# Nanobody swaps against bacterial translation initiation factor IF-1

Target, IF-1: MKNNVTTIEGEVIENLPNTLFKIHLDESEKIIIGYLSGKMRKHYIKILPGDRVKVEMTPYDLDRGRIVYRKSS

Starting nanobody, numbered sequentially along the chain: QVQLVETGGGSVQAGDSLTLSCAASERLDDFELLGWYRQVPGKEREPVAALIVVIDVGNYADSVEGRFTISRDNAKNTMYLRMSSLKPEDTAVYYCAAVEDGIFPDEYKYWGQGTQVTVSS

Predicted starting complex, target first:
């Protein structure tokens, strides 16, 4: 259920093929693979290394995160 | 308007395989989540399988894990549910579903009309 989703902020380290991103999560040594939410893809949101993002983590895949927000930096 | 149409249902014997198809009226890459549900009369619909489109990751109900596979063919705008080692307990009406923005079962926006799968002992 969506109510069990944890949202974590992080920094985009690297753009990867197929519109994926390496993200370093705040307060963690963990680097995950991020993908854009459907809404962000529909609005053609561009992500660059150095951007701050909010990532939804799901119980299904702890190494992947859903990017739901980009802060301009 | 998005339309989804299931085909491929039918009657089979326990242990058989069956593949369901779901044709979409739009490109599959326009969706974030694709999925299959099933419903036994008198019970609520239950999730069976889901695919997060951009990362091509499938997720399955415990009761079907290892036996069912969700997949897609973008050229045909069609997703599939390959069902193997079928059991009488898999008897249900199967629905495909999709949403543009979301990754959880309660977020699907578009639904097919359903196709009956019947598995005999």
């Amino acid at each position: 259920m969506k109510n069990n989703v944890t949202t974590i902020e992080g920094e985009v380290i690297e753009n990867l093929p197929n519109t994926l991103f390496k993200i370093h999560l705040d307060e963690s040594e963990k680097i995950i693979i991020g993908y854009l939410s459907g809404k962000m893809r529909k609005h053609y949101i561009k992500i660059l290394p150095g951007d701050r993002v909010k990532v939804e983590m799901t119980p299904y895949d702890l190494d992947r995160g859903r990017i739901v927000y980009r802060k301009s930096s | 308007q998005v339309q989804l149409v299931e085909t491929g249902g039918g009657s089979v014997q326990a242990g058989d395989s069956l593949t369901l198809s779901c044709a979409a009226s739009e490109r599959l890459d326009d969706f974030e989540l694709l999925g299959w549900y099933r419903q036994v009369p008198g019970k609520e619909r239950e999730p069976v399988a889901a695919l997060i489109v951009v990362i091509d990751v499938g997720n399955y109900a415990d009761s079907v894990e290892g036996r069912f596979t969700i997949s897609r063919d973008n050229a045909k705008n069609t997703m599939y549910l390959r069902m193997s080692s079928l059991k009488p307990e898999d008897t249900a009406v199967y629905y495909c579903a999709a949403v543009e923005d979301g990754i959880f079962p309660d977020e699907y926006k578009y639904w097919g009309q359903g196709t009956q799968v019947t598995v005999s002992s």

All structures were computed rather than measured, as was every verdict on whether a swap strengthened, weakened or preserved binding.

## Trial 1: G102D and F104V

In the binder's CDR3, Gly102 grazed the target's Arg66, and Phe104 packed against its Met1, Lys2 and Val5. With G102D and F104V in place, the binder was predicted to fall far below the baseline, here the starting design. No reliable pose emerged. The loop may have needed glycine's flexibility, a longer side chain at 104, or both.

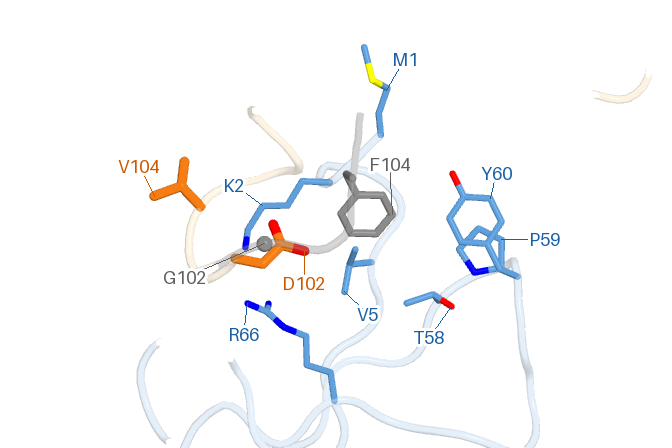
G102D and F104V on the earlier pose near target Met1, Lys2, Val5 and Arg66, with old side chains gray, new ones orange and target residues blue. Throughout, dashed lines are the polar contacts of just the one model drawn; the description keeps to bonds found in a majority of the models.

## Trial 2: E32S and V54L

Glu32 in CDR1 packed against the target's Ser37, Gly38 and Arg66, hydrogen-bonding to the Gly38 backbone and forming a salt bridge with Arg66. Val54 in CDR2 rested on target Tyr35. After E32S and V54L, predicted affinity dropped sharply. The complex could not be modelled confidently, perhaps because short, neutral serine cannot replace that salt bridge.

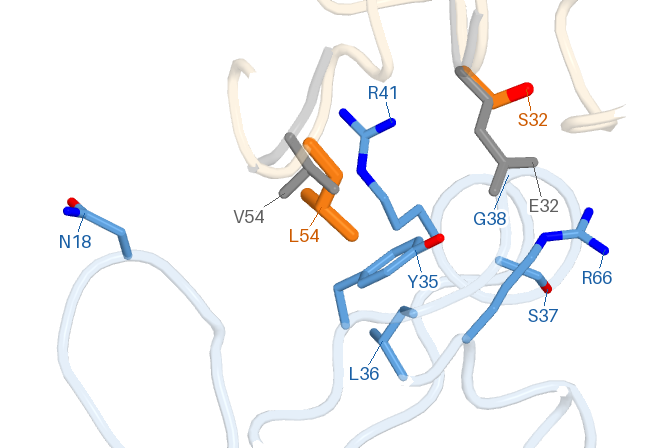
E32S and V54L on the earlier pose near target Tyr35, Gly38 and Arg66.

## Trial 3: V54N and I103L

Val54 lay against the target's Tyr35, and CDR3's Ile103 against its Thr58 and Arg66. V54N and I103L yielded a much looser binder in the prediction. The pose was uncertain. Both swaps removed beta-branched side chains, whose shape may have suited these surfaces.

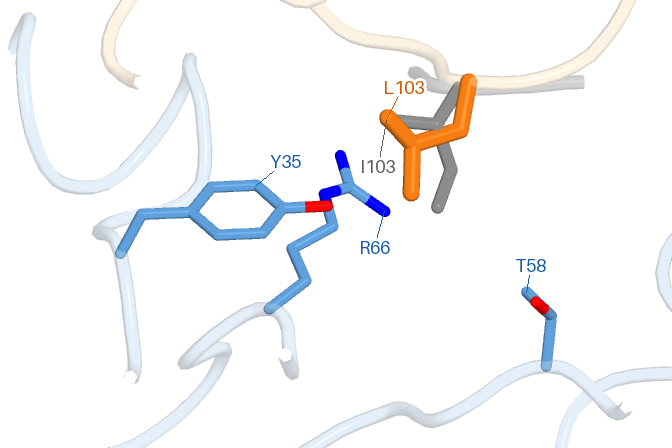
I103L with target Tyr35, Thr58 and Arg66.

## Trial 4: F104R and E107D

Phe104 covered the target's Met1, Lys2 and Val5, while Glu107, also in CDR3, formed a salt bridge with its Lys2. Scoring F104R and E107D suggested better binding, and this variant became the baseline.

Arg104 kept the Val5 contact and formed a salt bridge with target Glu56, while Asp107 made no lasting contact. The binder's Pro47 and Pro105 picked up target Met1 and Asn3, respectively, and its Asp29 lost a backbone hydrogen bond to target Arg41. Arginine plausibly suited a site with a hydrophobic residue beside an acid, though its effect was not isolated.

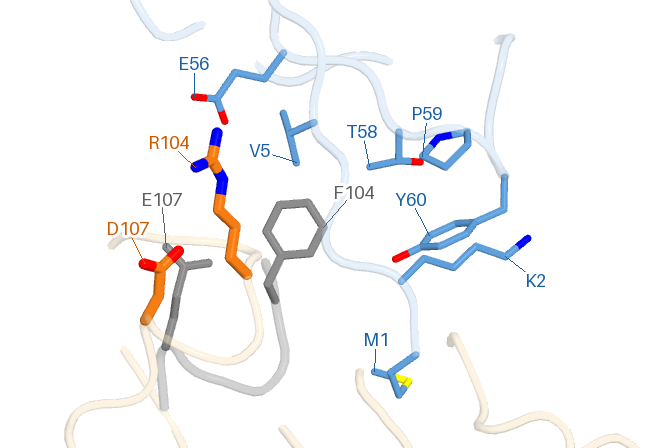
F104R and E107D with target Lys2, Val5 and Glu56.

## Trial 5: I55F, N59S, D101G and R104L

In CDR2, Ile55 touched the target's Tyr35, and Asn59 its Met1 and Tyr60. In CDR3, Asp101 hydrogen-bonded to the backbone of target Gly38 and Lys39 and paired with Arg66, while Arg104 met Val5 and Glu56. Carrying all four swaps, the binder was predicted to be severely impaired. No dependable pose remained. Removing two salt-bridging residues at once was a plausible cause.

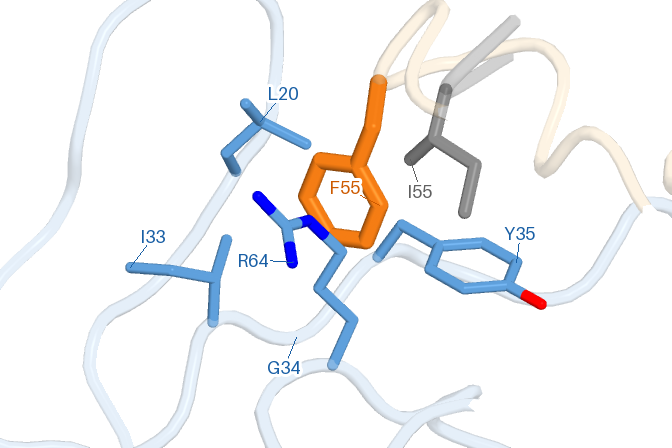
I55F with target Leu20, Tyr35 and Arg64.

## Trial 6: I103Y and R104Y

Ile103 packed on the target's Arg66, and Arg104 engaged its Val5 and Glu56. The bottom line on I103Y and R104Y was far poorer predicted binding.

Tyr103 spread across target Val5, Glu56, Thr58 and Arg66, but Tyr104 kept only Val5. The binder's Val57 gained target Arg64, and its Pro105 lost Asn3. The broader packing apparently did not make up for the lost charge pair or the strain of fitting two adjacent rings.

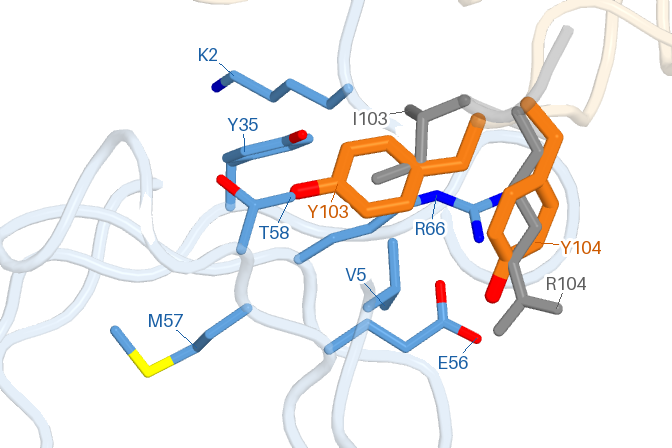
I103Y and R104Y with target Val5, Glu56, Thr58 and Arg66.

## Trial 7: I55V and D101E

Ile55 rested on the target's Tyr35, and Asp101 bridged its Gly38, Lys39 and Arg66. With I55V and D101E in place, the binder appeared in the model to underperform the baseline.

Val55 kept Tyr35 and, like the binder's Val57, gained packing on target Arg64. Glu101 preserved the hydrogen bonds and salt bridge but stopped packing on Gly38. Its extra methylene may have made the fit less snug.

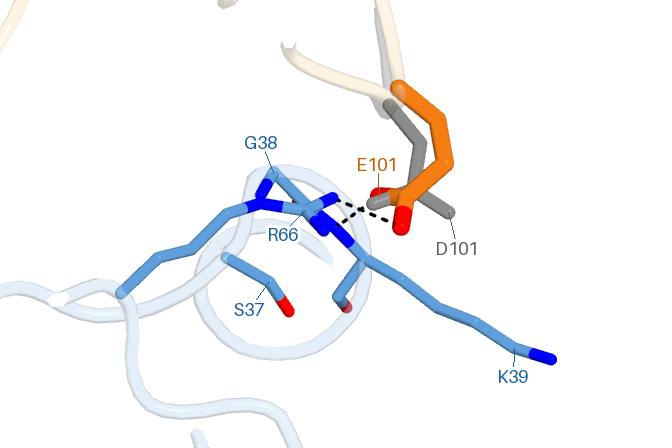
D101E with target Gly38, Lys39 and Arg66.

## Trial 8: V57K and P105L

Val57 in CDR2 only brushed the target's Asp61 and Arg64, and Pro105 in CDR3 packed on its Asn3. After V57K and P105L, predicted affinity rose, and both swaps entered the baseline.

Lys57 packed on target Tyr60 and Asp61 and hydrogen-bonded to the Tyr60 backbone, although its charge sat near that of Arg64. Leu105 packed on target Met1 and Asn3 and made a backbone hydrogen bond to Asn3, possibly because replacing proline freed an amide NH. The binder's Ile55 also gained a backbone hydrogen bond to Arg64. Either site could have supplied the gain.

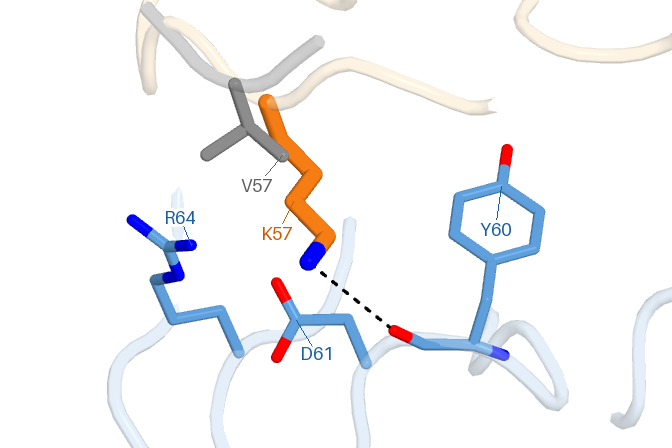
V57K with target Tyr60, Asp61 and Arg64.

## Trial 9: I55V, K57I, G58S and Y108F

Ile55 contacted the target's Tyr35 and Arg64, and Lys57 lay on its Tyr60 and Asp61. Gly58 in CDR2 and Tyr108 in CDR3 had no persistent contacts. Together, the four swaps yielded a tighter predicted binder, which became the baseline.

Val55 preserved the isoleucine's contacts. Ile57 gave up lysine's hydrogen bond but packed on Tyr60, Asp61 and Arg64. Ser58 skimmed Tyr60, and Phe108 made no steady contact. Trading repulsion near Arg64 for packing may have helped. Since I55V was tolerated here, D101E looked the likelier liability in trial 7.

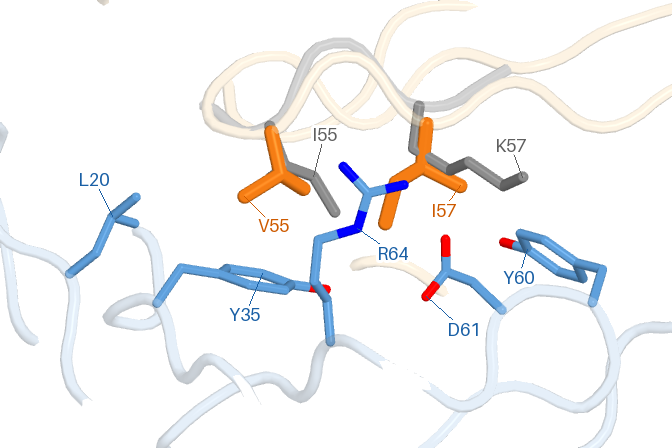
K57I and I55V with target Tyr35, Tyr60, Asp61 and Arg64.

## Trial 10: I57E and R104Y

Ile57 packed on the target's Tyr60, Asp61 and Arg64. Arg104 touched its Val5, no longer showing the Glu56 salt bridge. Scoring I57E and R104Y suggested much poorer binding.

Glu57 kept only Asp61, placing two negative charges together, which probably hurt. Tyr104 retained Val5 and hydrogen-bonded to Glu56. The binder's Asp29 regained its bond to target Arg41, but its Pro47 and Asn59 lost Met1, and Leu105 lost its hydrogen bond to Asn3. The looser hold on the target's N-terminus may also have contributed.

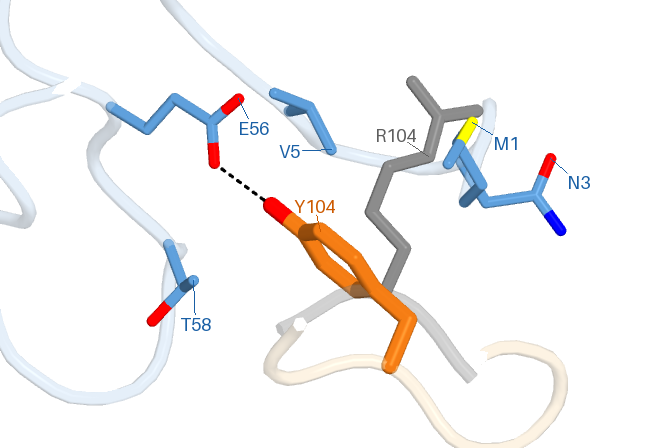
R104Y with target Met1, Asn3, Val5 and Glu56.

## Trial 11: E32K, I52L, D101L and G102A

Glu32 and Asp101 both formed salt bridges with the target's Arg66, which Gly102 grazed. Ile52 in CDR2 packed on target Tyr35. Carrying these four swaps, the binder was computed to be heavily impaired. Its placement became uncertain. Losing both acids and putting a lysine near Arg66 probably disrupted the charge match.

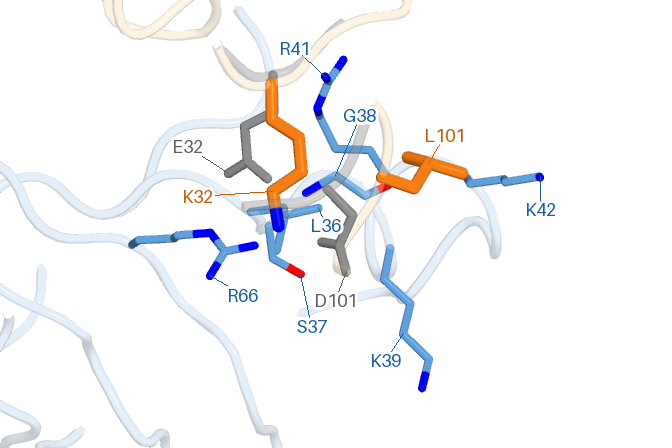
E32K and D101L on the earlier pose near target Gly38, Lys39 and Arg66.

## Trial 12: E100D and G102I

In CDR3, Glu100 lightly touched the target's Gly38, and Gly102 its Arg66. The bottom line on E100D and G102I was a large loss of predicted binding. No convincing pose was found. As with aspartate and alanine at 102, a side chain may have crowded or reshaped the loop, though glycine was never replaced alone.

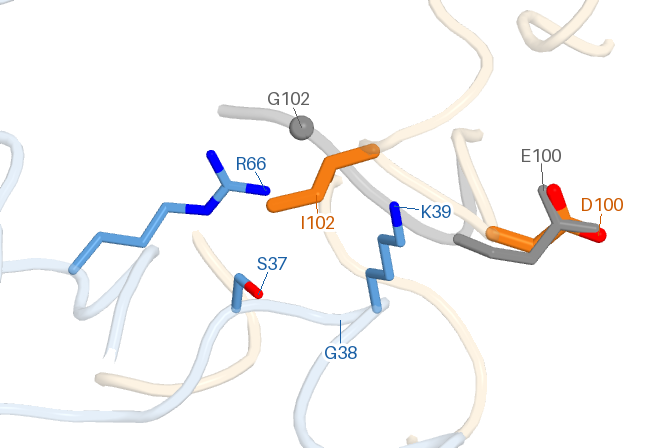
E100D and G102I on the earlier pose near target Gly38 and Arg66.

## Trial 13: D29S and N59A

Asp29 in CDR1 had no stable contact. Asn59 packed on the target's Met1 and Tyr60 and hydrogen-bonded to its Lys2 backbone. With D29S and N59A in place, the binder was predicted to trail the baseline.

Ser29 just reached target Arg41. Ala59 kept only Tyr60, which the binder's Ile57 lost. Removing asparagine's link to the target's N-terminus seemed the likelier cause.

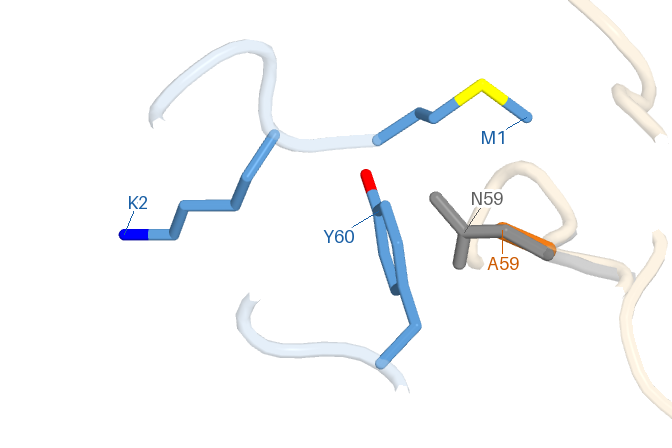
N59A with target Met1, Lys2 and Tyr60.

## Trial 14: N59L and L105R

Asn59 held the target's Met1, Lys2 and Tyr60, while Leu105 packed on its Met1 and Asn3. After N59L and L105R, expected affinity fell steeply.

Leu59 retained the packing but could not form the side-chain hydrogen bond to Lys2. Arg105 kept the backbone bond to Asn3 but lost leucine's packing, and the binder's Ile57 again lost Tyr60. This region seemed to want a polar group at 59 and a hydrophobic one at 105.

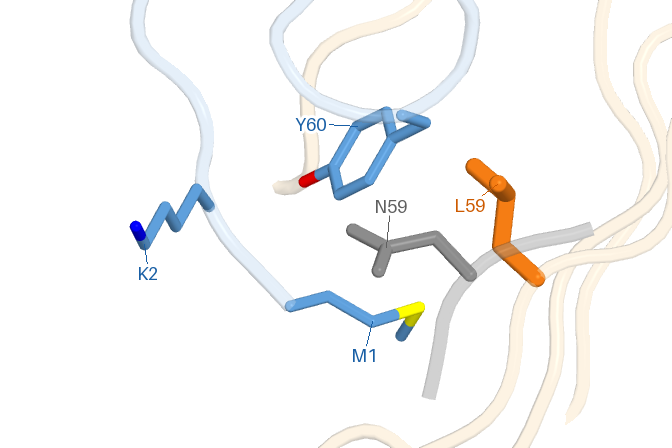
N59L with target Met1, Lys2 and Tyr60.

## Trial 15: N59F and D101W

Asn59 hydrogen-bonded to the target's Lys2 backbone, and Asp101 to that of Gly38 and Lys39 while pairing with Arg66. N59F and D101W yielded a far weaker binder by prediction. The model gave no trustworthy pose. Bulky rings probably could not stand in for these compact polar groups.

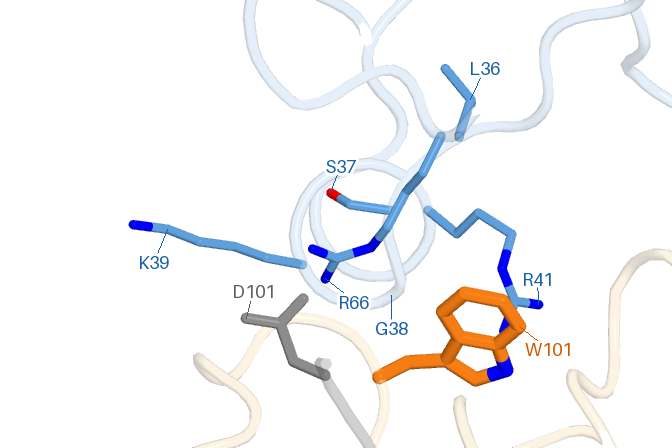
D101W on the earlier pose near target Gly38, Lys39 and Arg66.

## Trial 16: S58L and I103Q

Ser58 skimmed the target's Tyr60, and Ile103 packed on its Arg66. Scoring S58L and I103Q suggested greatly reduced binding. The pose was unresolved, so contacts offered no explanation. With leucine and tyrosine also in losing variants, position 103 may have depended on isoleucine's particular shape.

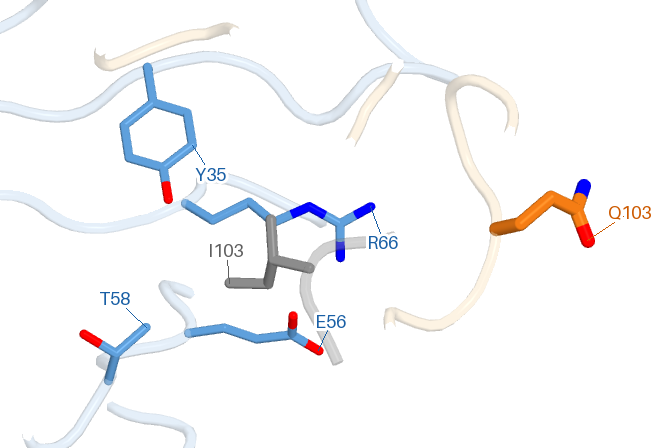
I103Q with target Tyr35, Glu56, Thr58 and Arg66.

## Trial 17: I57L and S58R

Ile57 lay across the target's Tyr60, Asp61 and Arg64, with Ser58 at the edge of Tyr60. Carrying I57L and S58R, the binder was essentially unchanged in predicted binding, and the baseline stood.

Leu57 kept Tyr60 and Asp61 but lost Arg64, while Arg58 still only brushed Tyr60. Another aliphatic residue apparently served at 57, and 58 seemed to have room for a long side chain.

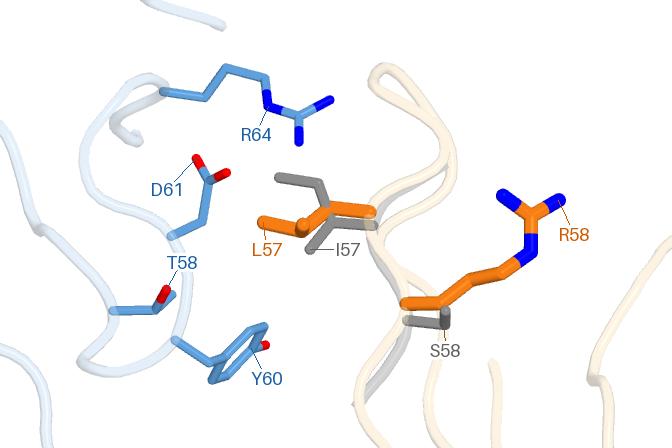
I57L and S58R with target Tyr60, Asp61 and Arg64.

## The resulting design

The best design came from trial 9 and differed from the start by I55V, V57I, G58S, F104R, P105L, E107D and Y108F. It had a confidently modelled interface and far better predicted binding than the starting nanobody.

Final sequence: QVQLVETGGGSVQAGDSLTLSCAASERLDDFELLGWYRQVPGKEREPVAALIVVVDISNYADSVEGRFTISRDNAKNTMYLRMSSLKPEDTAVYYCAAVEDGIRLDDFKYWGQGTQVTVSS

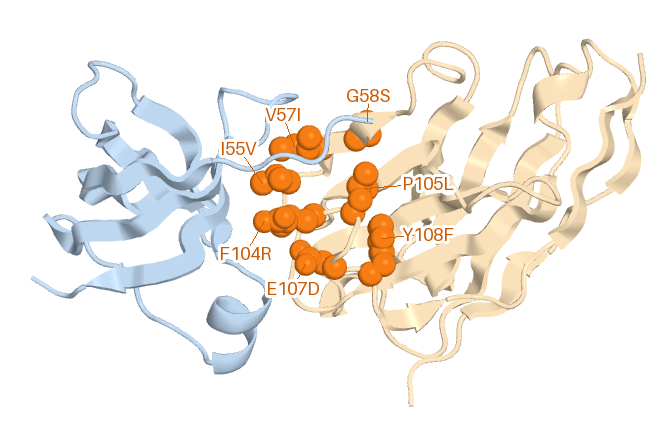
The whole final complex, with the target pale blue, the binder pale orange and side chains that differ from the start as orange spheres.

## What IF-1 wants from a binder

Swaps were always tested in groups, so preferences at single positions remain inferences. Around the target's Gly38, Lys39 and Arg66, the predictions favored two binder acids, Glu32 and the shorter Asp101, supported by Gly102 and Ile103. On target Tyr35 they favored compact, branched hydrophobic residues: Ile52, Val54, and valine or isoleucine at 55. Against target Tyr60 and Asp61, isoleucine or leucine suited binder position 57.

At the target's N-terminus, they favored Asn59 for hydrogen bonding, Leu105 for packing and a backbone bond, and Arg104 beside target Val5, although its salt bridge did not persist. The binder's framework residues Pro47 and Ala61 added packing on target Met1.

The predictions argued against removing either acid, adding a side chain at 102, replacing Asn59 or Ile103, putting an acid at 57 near target Asp61, and placing tyrosine at 104.